Antibody mutations at the surface of an Aureivirga SPOR domain protein

The target is a SPOR domain-containing protein from Aureivirga. The site spans a helix near its N-terminus, a second helix bearing basic side chains, and several strands and loops that mix hydrophobic and polar groups. The binder is an antibody Fv with a heavy chain (HC) and a light chain (LC).

Target sequence: MNAQVDQSSDISELIEKKRDFNKNHDNFIDGYQIQLFNGKEAETRKRKKEFEKDFPEIEVSLFYFNPDWRLRIGNFKTRLEATKVLNKIKSKYRGARILETKIIY

Starting antibody: VH: EVQLQQSGAELVRPGALVKLSCKASGFTSTSFFMHWVKQRPEQGLEWIGRIIPHNGSTIYDPKFQGKASITADTSSNTAYLQLSSLTSEDTAVYYCARGRLEYYPSDDVYWGQGTSVTVSS VL: DIQMTQSPASLSVSVGETVTITCRASENIRNYLAWYQQKQGKSPQLLVYAASILVDGVPSRFSGSGSGTQYSLKINSLQSEDFGNYYCQHNVILLPQTFGGGTKLEIK

Predicted starting complex, target first:
């Protein structure tokens, strides 16, 4: 069991409040993301710029999940898809890890 | 370089139909939201709806139900906005915008240059 | 659906002044809120996401704040290039992602 998904409870709550509208929404499923880094704002923004230089073809986004700033890649339907991307970046980003999370698909 | 390229300006008659396009290029991900936004002259931004191109799922603002139809062609990386039964109220600039397929807000947002639609009698 | 009420509709202010634009959501949007700037004839540009996070390259005189249903965009020491239109937008992705009515910021 993985307790890495701290954002899915917030999203689940929003969905629950609107469940009649979105009850049959096919987009909300279990999936995967890659987390590159988490920490303080300045360091996280620095790491984002470094990543964008190293892998300009890979989209990375900056998130704030109080109290941490986080960098995340992708929404992957399967672990295999996430692992393929992880393997591309792992030699330079050894702390990157796959998270099990709710995604929109 | 990533960009959204929108189709050219349209001059149309009332009652006609128009189909606008928005082509995405330079992106590596095929999983994203494509949004459409309306802006009448000297007016604010109005969110029309969005599509998830790979599965065709759409959500519309109720004000645009029956007016707007959003579709996508994943083979050409193009999203479309079709507007029917045009009136002068449809005279506007129409933007597409691409967002990350993600629950939480992020900085990964791109806008097209806009397409002007003029409905004149 | 969530209504966004933005105020004021317009402001006429001098360079160097501090401006605050507010946005109220009809229900809790959990900081899923963006602020956009739109200059004449241009596409909107994202300034702030998640209520308070500045997009890289946005001047630090801009700041976003708020929570729940009440949000603000503040511009300290206004510059001449800041005039234009400002919009809030909620980003609750399973709903229509409506914009506020906009604020026209004019240099006096």
């Amino acid at each position: 069991m993985n307790a890495q998904v701290d954002q899915s409870s917030d999203i689940s709550e929003l969905i629950e409040k609107k469940r009649d509208f979105n009850k049959n929404h096919d987009n909300f499923i279990d999936g995967y993301q890659i987390q590159l880094f988490n920490g303080k704002e300045a360091e996280t923004r620095k790491r984002k710029k470094e990543f964008e230089k190293d892998f300009p073809e890979i989209e990375v986004s900056l998130f704030y999940f109080n109290p941490d700033w986080r960098l995340r890649i992708g929404n992957f339907k399967t672990r295999l898809e996430a692992t393929k991307v992880l393997n591309k970046i792992k030699s330079k980003y050894r702390g990157a890890r796959i998270l099990e999370t709710k995604i929109i698909y | 370089e990533v960009q959204l390229q929108q189709s050219g300006a349209e001059l149309v008659r009332p009652g006609a139909l128009v189909k606008l396009s928005c082509k995405a290029s330079g992106f590596t991900s095929t999983s994203f939201f494509m949004h459409w936004v309306k802006q009448r002259p000297e007016q604010g931004l109005e969110w029309i709806g969005r599509i998830i191109p790979h599965n065709g799922s759409t959500i519309y603002d109720p004000k645009f139900q029956g007016k707007a139809s959003i579709t996508a062609d994943t083979s050409s990386n193009t999203a479309y906005l079709q507007l029917s039964s045009l009136t002068s109220e449809d005279t506007a600039v129409y933007y597409c915008a691409r967002g990350r397929l993600e629950y939480y807000p992020s900085d990964d947002v791109y806008w097209g240059q806009g397409t002007s639609v003029t409905v004149s009698s | 659906d969530i209504q966004m009420t933005q105020s004021p509709a317009s402001l006429s202010v001098s360079v160097g002044e501090t401006v605050t634009i507010t946005c109220r959501a009809s229900e809790n949007i959990r900081n899923y809120l963006a602020w956009y700037q739109q200059k004449q004839g241009k596409s909107p540009q994202l300034l702030v996401y998640a209520a308070s996070i500045l997009v890289d390259g946005v001047p630090s005189r801009f700041s976003g704040s708020g929570s729940g249903t009440q949000y603000s965009l503040k511009i300290n020491s206004l510059q001449s290039e800041d005039f234009g239109n400002y919009y809030c937008q909620h980003n609750v992705i399973l709903l229509p992602q409506t914009f506020g009515g906009g604020t026209k910021l004019e240099i006096k």

Every structure here is a computer prediction, and each effect reflects a calculated assessment of the interface rather than an experiment. Numbering runs sequentially along each chain. Antibody residues carry HC or LC, and all others belong to the target. Each variant is built on and compared with the template, meaning the best design so far.

1. What happens with HC R100N and HC D107Y, both in CDR-H3? The pair is predicted to be highly damaging. In the template, HC Arg100 hydrogen bonds to target Ser61 and the Arg72 backbone, while HC Asp107 forms a salt bridge with Lys48. The variant cannot be placed reliably on the target. Removing both charges may cost it two anchors, though their shares cannot be separated.

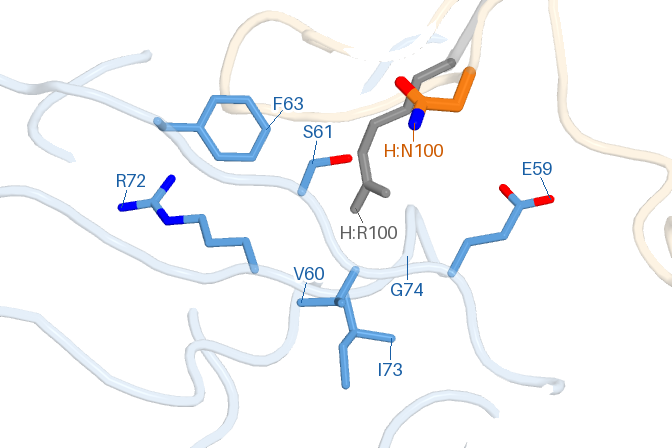
HC R100N, overlaid on the template's pose, is shown near target Ser61 and Arg72, with the old side chain gray, the new one orange and target residues blue. Each close-up shows one of several predicted models, with close polar atoms joined by dashes; the description keeps to bonds found in a majority of the models.

2. How do LC I53Y and LC D56N fare in CDR-L2? Predicted affinity decreases. LC Ile53 rests against target Tyr64 and Trp69, and LC Asp56 pairs with Lys49. A bulkier ring might crowd the aromatic patch, and a neutral amide cannot form a salt bridge, but the variant's pose is too uncertain to check either idea.

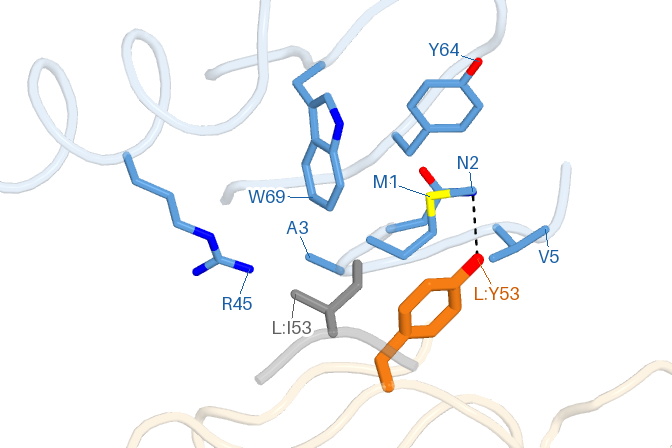
LC I53Y is shown with target Arg45, Tyr64 and Trp69.

3. What does HC D107E do in CDR-H3? It is predicted to be beneficial. The acid, now one methylene longer, switches its salt bridge from target Lys48 to Arg45. HC Arg100 also gains a salt bridge with Glu59, and HC Asp108 loses an unfavorable approach to that same acid. The extra reach probably lets the loop arrange its charges better. This variant becomes the template.

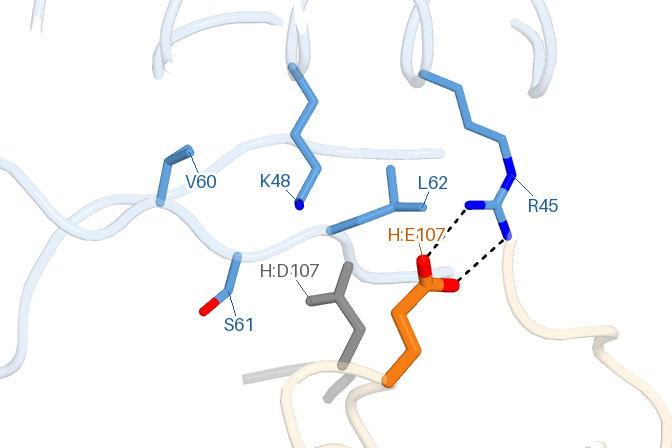
HC D107E is shown with target Arg45 and Lys48.

4. What follows from HC F27N in CDR-H1 with HC N55A in CDR-H2? The pair is predicted to be neutral. HC Phe27 has no consistent contact in the template, and its replacement only grazes target Glu59. Alanine gives up the hydrogen bond from HC Asn55 to the Tyr105 backbone, which suggests that this bond is dispensable, unless the two effects cancel. The template is unchanged.

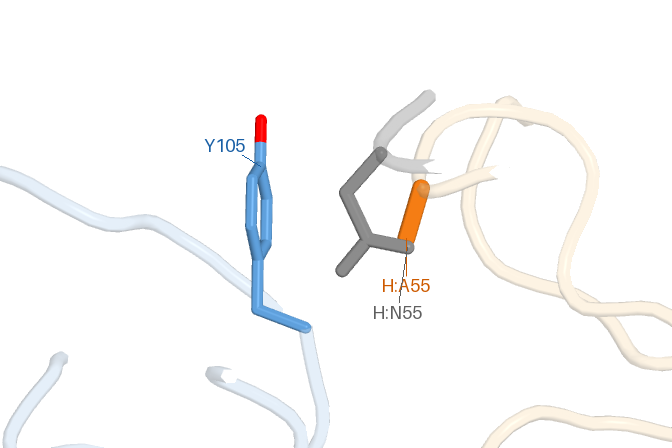
HC N55A is shown beside target Tyr105.

5. What about HC S29G in CDR-H1 with HC R98G in CDR-H3? The predicted effect is strongly negative. HC Ser29 only brushes target Glu59, whereas HC Arg98 forms a salt bridge with it. No dependable pose emerges for the variant. Losing the arginine is a plausible cause, although two new glycines could also loosen the loops.

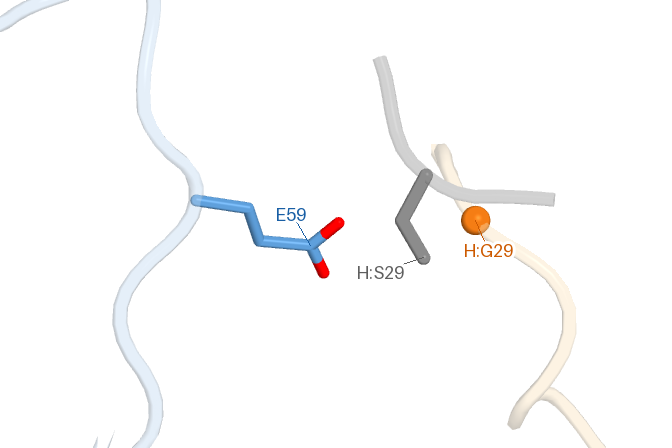
HC S29G is shown near target Glu59.

6. How does the antibody respond to HC E102A and HC Y104M in CDR-H3? The variant is expected to be a stronger binder. HC Ala102 loses the glutamate's hydrogen bond to target Gln33 but still touches Phe63. HC Met104 meets Gln7, Phe63 and Phe65, just as the tyrosine does. Removing a charge beside an aromatic patch may help, as may methionine's flexibility, but neither is tested alone. Both mutations enter the template.

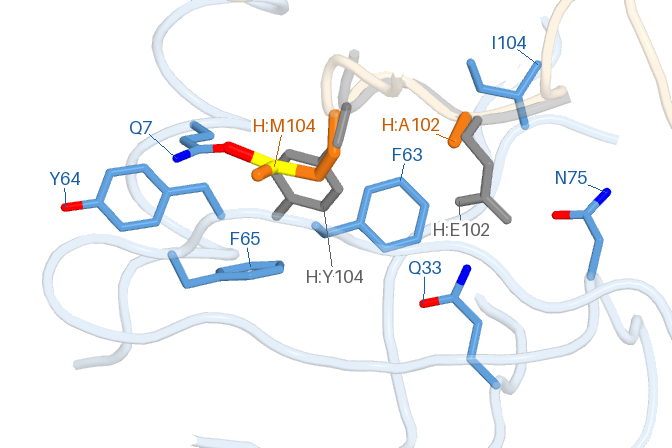
HC Y104M and HC E102A are shown with target Gln7, Gln33, Phe63 and Phe65.

7. What is the effect of HC D108N in CDR-H3? It is predicted to be deleterious. In the current template, HC Asp108 forms a salt bridge with target Lys48 and a hydrogen bond with Ser61. Asparagine keeps the Ser61 bond and adds bonds to Glu59 and the Val60 backbone, but loses Lys48. Since the two side chains are nearly the same size, charge appears to matter more here than extra hydrogen bonds.

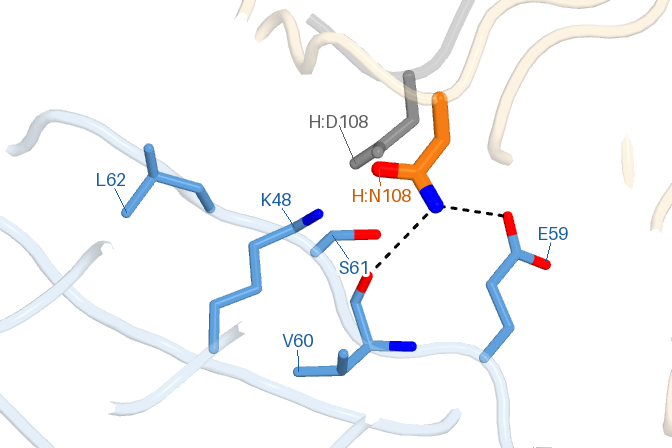
HC D108N is shown with target Lys48, Glu59, Val60 and Ser61.

8. What comes of HC S31N in CDR-H1 and LC N31Y in CDR-L1? Predicted affinity falls. HC Asn31 touches target Asn75 as the serine does, and LC Tyr31 reaches Ala3 from a position with no regular contact before. However, HC Thr28 loses its hold on Glu57, and LC Glu27 its salt bridge with Lys17. These indirect losses may outweigh the new contact.

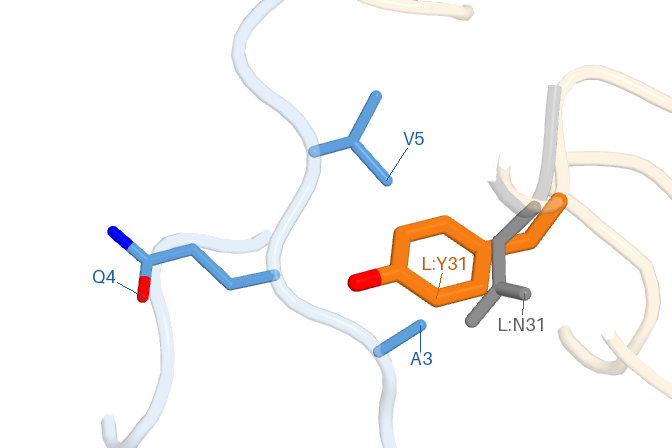
LC N31Y is shown with target Ala3, Gln4 and Val5.

9. How do the framework mutation LC Y49T and the CDR-L2 mutation LC D56W perform? They are predicted to be very damaging. LC Tyr49 lightly touches target Arg45, Leu62 and Trp69, and threonine makes no lasting contact. LC Trp56 lies against Arg45 and Lys49 but cannot reproduce the aspartate's salt bridge with Lys49. Packing may be a poor substitute for charge here, though the tyrosine could matter too.

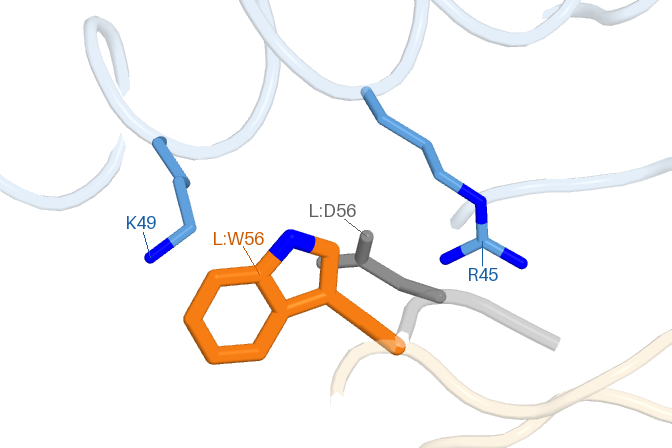
LC D56W is shown with target Arg45 and Lys49.

10. What happens when HC D108H in CDR-H3 joins LC Y32H in CDR-L1? The variant is expected to be a weaker binder. HC His108 gives up the Lys48 salt bridge and lies along target Glu59, Val60 and Ser61. HC Glu107 takes over Lys48 but abandons Arg45, so one acid now serves a patch that had two. LC His32 retains only a faint touch on Ile11, where tyrosine contacts Gln7, Asp10, Ile11 and Leu14. The lost charge echoes variant 7, but either mutation could contribute.

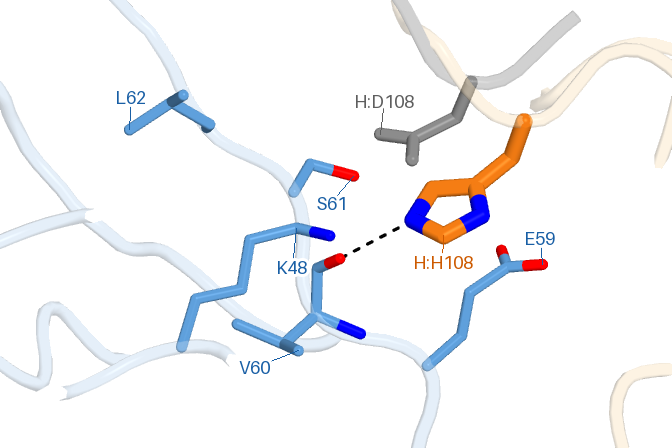
HC D108H is shown with target Lys48, Glu59, Val60 and Ser61.

11. What do HC P105I in CDR-H3 and LC L54I in CDR-L2 bring? Predicted affinity decreases sharply. The mutated positions' own contacts explain little: HC position 105 is marginal to the interface either way, and LC Ile54 keeps the backbone hydrogen bond to target Arg45. Neighboring HC Met104, however, loses Gln7 and Phe65, so the proline may be holding the loop in shape.

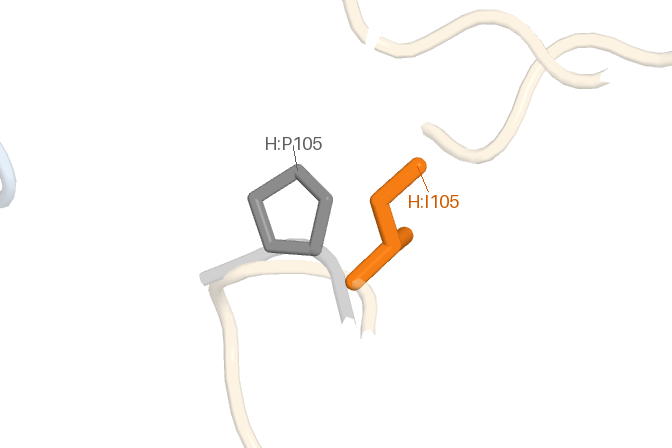
HC P105I is shown with no target residue close enough to draw.

12. How does LC I93D fare in CDR-L3? The predicted effect is negative. LC Ile93 sits against target Phe28 and Ile104, whereas aspartate only skims Phe21 and Ile104. A short, charged side chain that prefers water is probably a poor match for this hydrophobic surface.

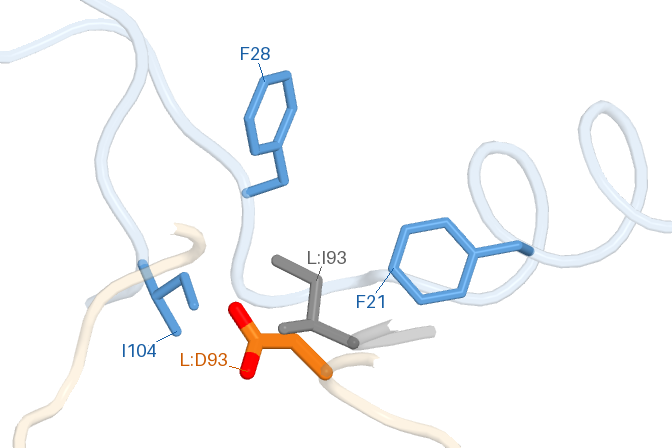
LC I93D is shown with target Phe21, Phe28 and Ile104.

13. What results from LC R30K and LC Y32L in CDR-L1? The pair is predicted to be highly advantageous. LC Lys30 preserves the arginine's salt bridges with target Asp10 and Glu13, while LC Leu32 gives up the tyrosine's contacts along that helix. Elsewhere, HC Phe27 gains contact with Ile58, and HC Thr28 now bonds to Glu57 backbone to backbone. The local contacts do not explain the gain, which may reflect a resettling of the whole Fv. Both mutations join the template.

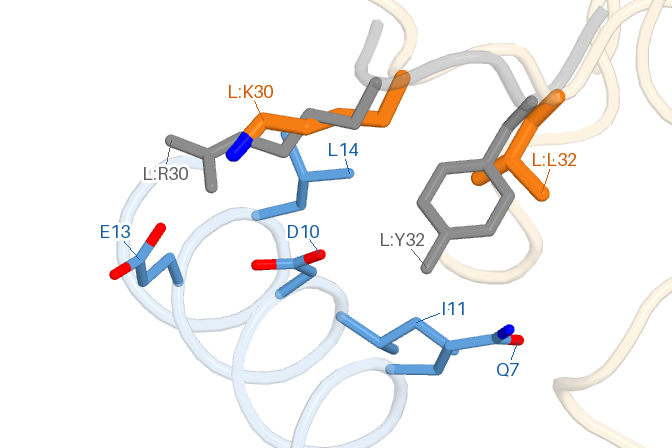
LC R30K and LC Y32L are shown with target Gln7, Asp10, Ile11, Glu13 and Leu14.

14. What does LC L94I do in CDR-L3? It is predicted to be deleterious. Isoleucine keeps leucine's contacts with target Ile15 and Phe28 and adds Lys18. Yet the new HC contacts with Ile58 and Glu57 from variant 13 disappear, as does the packing of HC Asp108 against Ser61. Branching closer to the backbone may shift how the antibody sits.

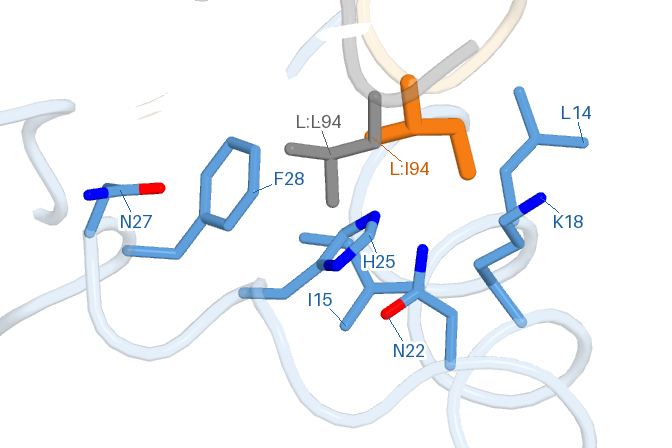
LC L94I is shown with target Ile15, Lys18 and Phe28.

15. What is the outcome of HC E107V in CDR-H3? The variant is expected to be a much weaker binder. Valine has neither the charge nor the reach for the glutamate's salt bridge with target Arg45, and no reliable pose is found. Together with variant 3, this single mutation suggests that the position needs an acid, preferably the longer one.

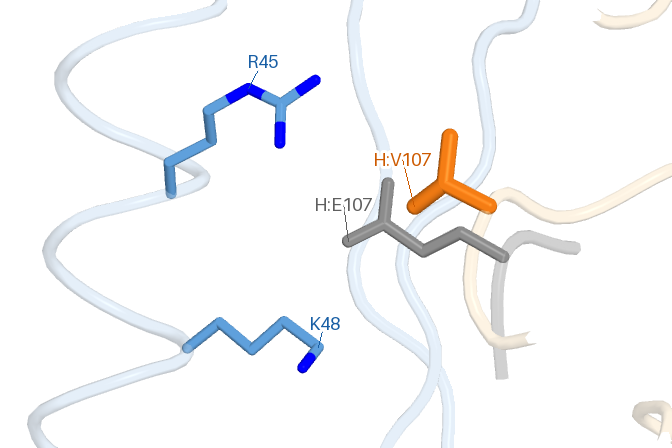
HC E107V is shown with target Arg45 and Lys48.

16. What about HC Y103N in CDR-H3 with LC D56R in CDR-L2? The predicted effect is strongly negative. HC Tyr103 packs against target Ser8, Phe28, Lys102 and Ile104. Asparagine adds hydrogen bonds to the target backbone and touches Ile103, but of those four packing partners it keeps only Phe28. LC Arg56 replaces the Lys49 salt bridge with two positive charges close together. Both lost packing and repulsion are plausible causes.

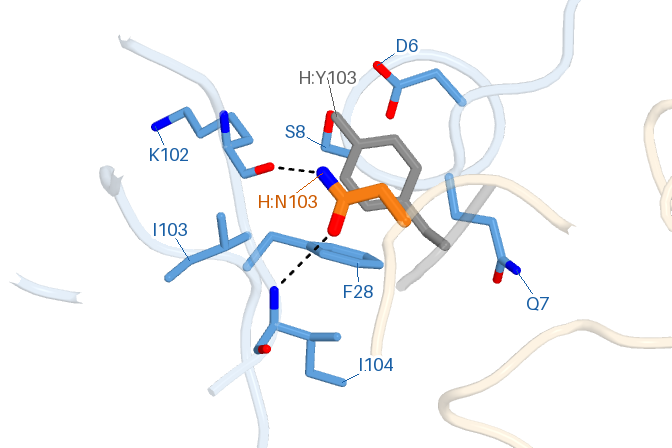
HC Y103N is shown with target Ser8, Phe28, Lys102, Ile103 and Ile104.

17. How do HC D108Y in CDR-H3 and LC L94Y in CDR-L3 perform? Predicted affinity drops steeply. The mutations remove the acid that pairs with target Lys48 and the leucine that rests on Ile15 and Phe28. The variant's placement is too uncertain to give new contacts, but both positions also fare poorly with the gentler substitutions in variants 7 and 14.

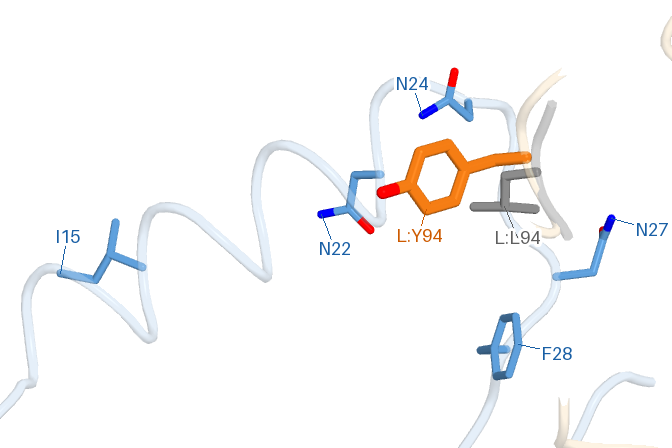
LC L94Y is shown with target Ile15, Asn22 and Phe28.

The best design overall is variant 13, which carries HC E102A, HC Y104M, HC D107E, LC R30K and LC Y32L. Its interface is modelled with confidence, and it is expected to be a much stronger binder than the starting antibody.

Final antibody: VH: EVQLQQSGAELVRPGALVKLSCKASGFTSTSFFMHWVKQRPEQGLEWIGRIIPHNGSTIYDPKFQGKASITADTSSNTAYLQLSSLTSEDTAVYYCARGRLAYMPSEDVYWGQGTSVTVSS VL: DIQMTQSPASLSVSVGETVTITCRASENIKNLLAWYQQKQGKSPQLLVYAASILVDGVPSRFSGSGSGTQYSLKINSLQSEDFGNYYCQHNVILLPQTFGGGTKLEIK

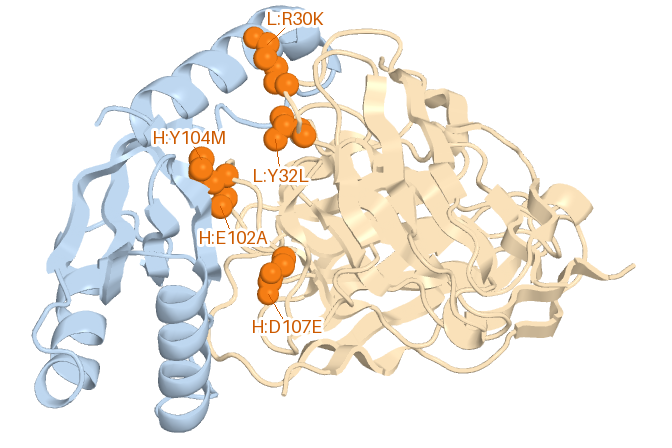
The final complex is shown with the target pale blue, the antibody pale orange and the side chains that differ from the start as orange spheres.

What does this target want from a binder? The predictions favor acids facing its basic helix: HC Glu107 for Arg45 and HC Asp108 for Lys48, each supported by single mutations, and probably LC Asp56 for Lys49. Opposite target acids, the best design has HC Arg98 at Glu59 and LC Lys30 at Asp10 and Glu13.

The predictions also favor well-fitted hydrophobic side chains, most clearly LC Ile93 against Phe28 and Ile104, and LC Leu94 against Ile15 and Phe28. Paired mutations give less direct support for HC Ala102 and HC Met104 at Phe63, and for keeping HC Arg100, HC Tyr103 and HC Pro105. LC position 32 does not appear to need an aromatic ring.

The changes to avoid, on these predictions, are neutralizing the acids that face the basic helix, placing a positive charge beside Lys49, putting an acid on the Phe28 patch, and replacing the leucine at LC position 94, even with its isomer.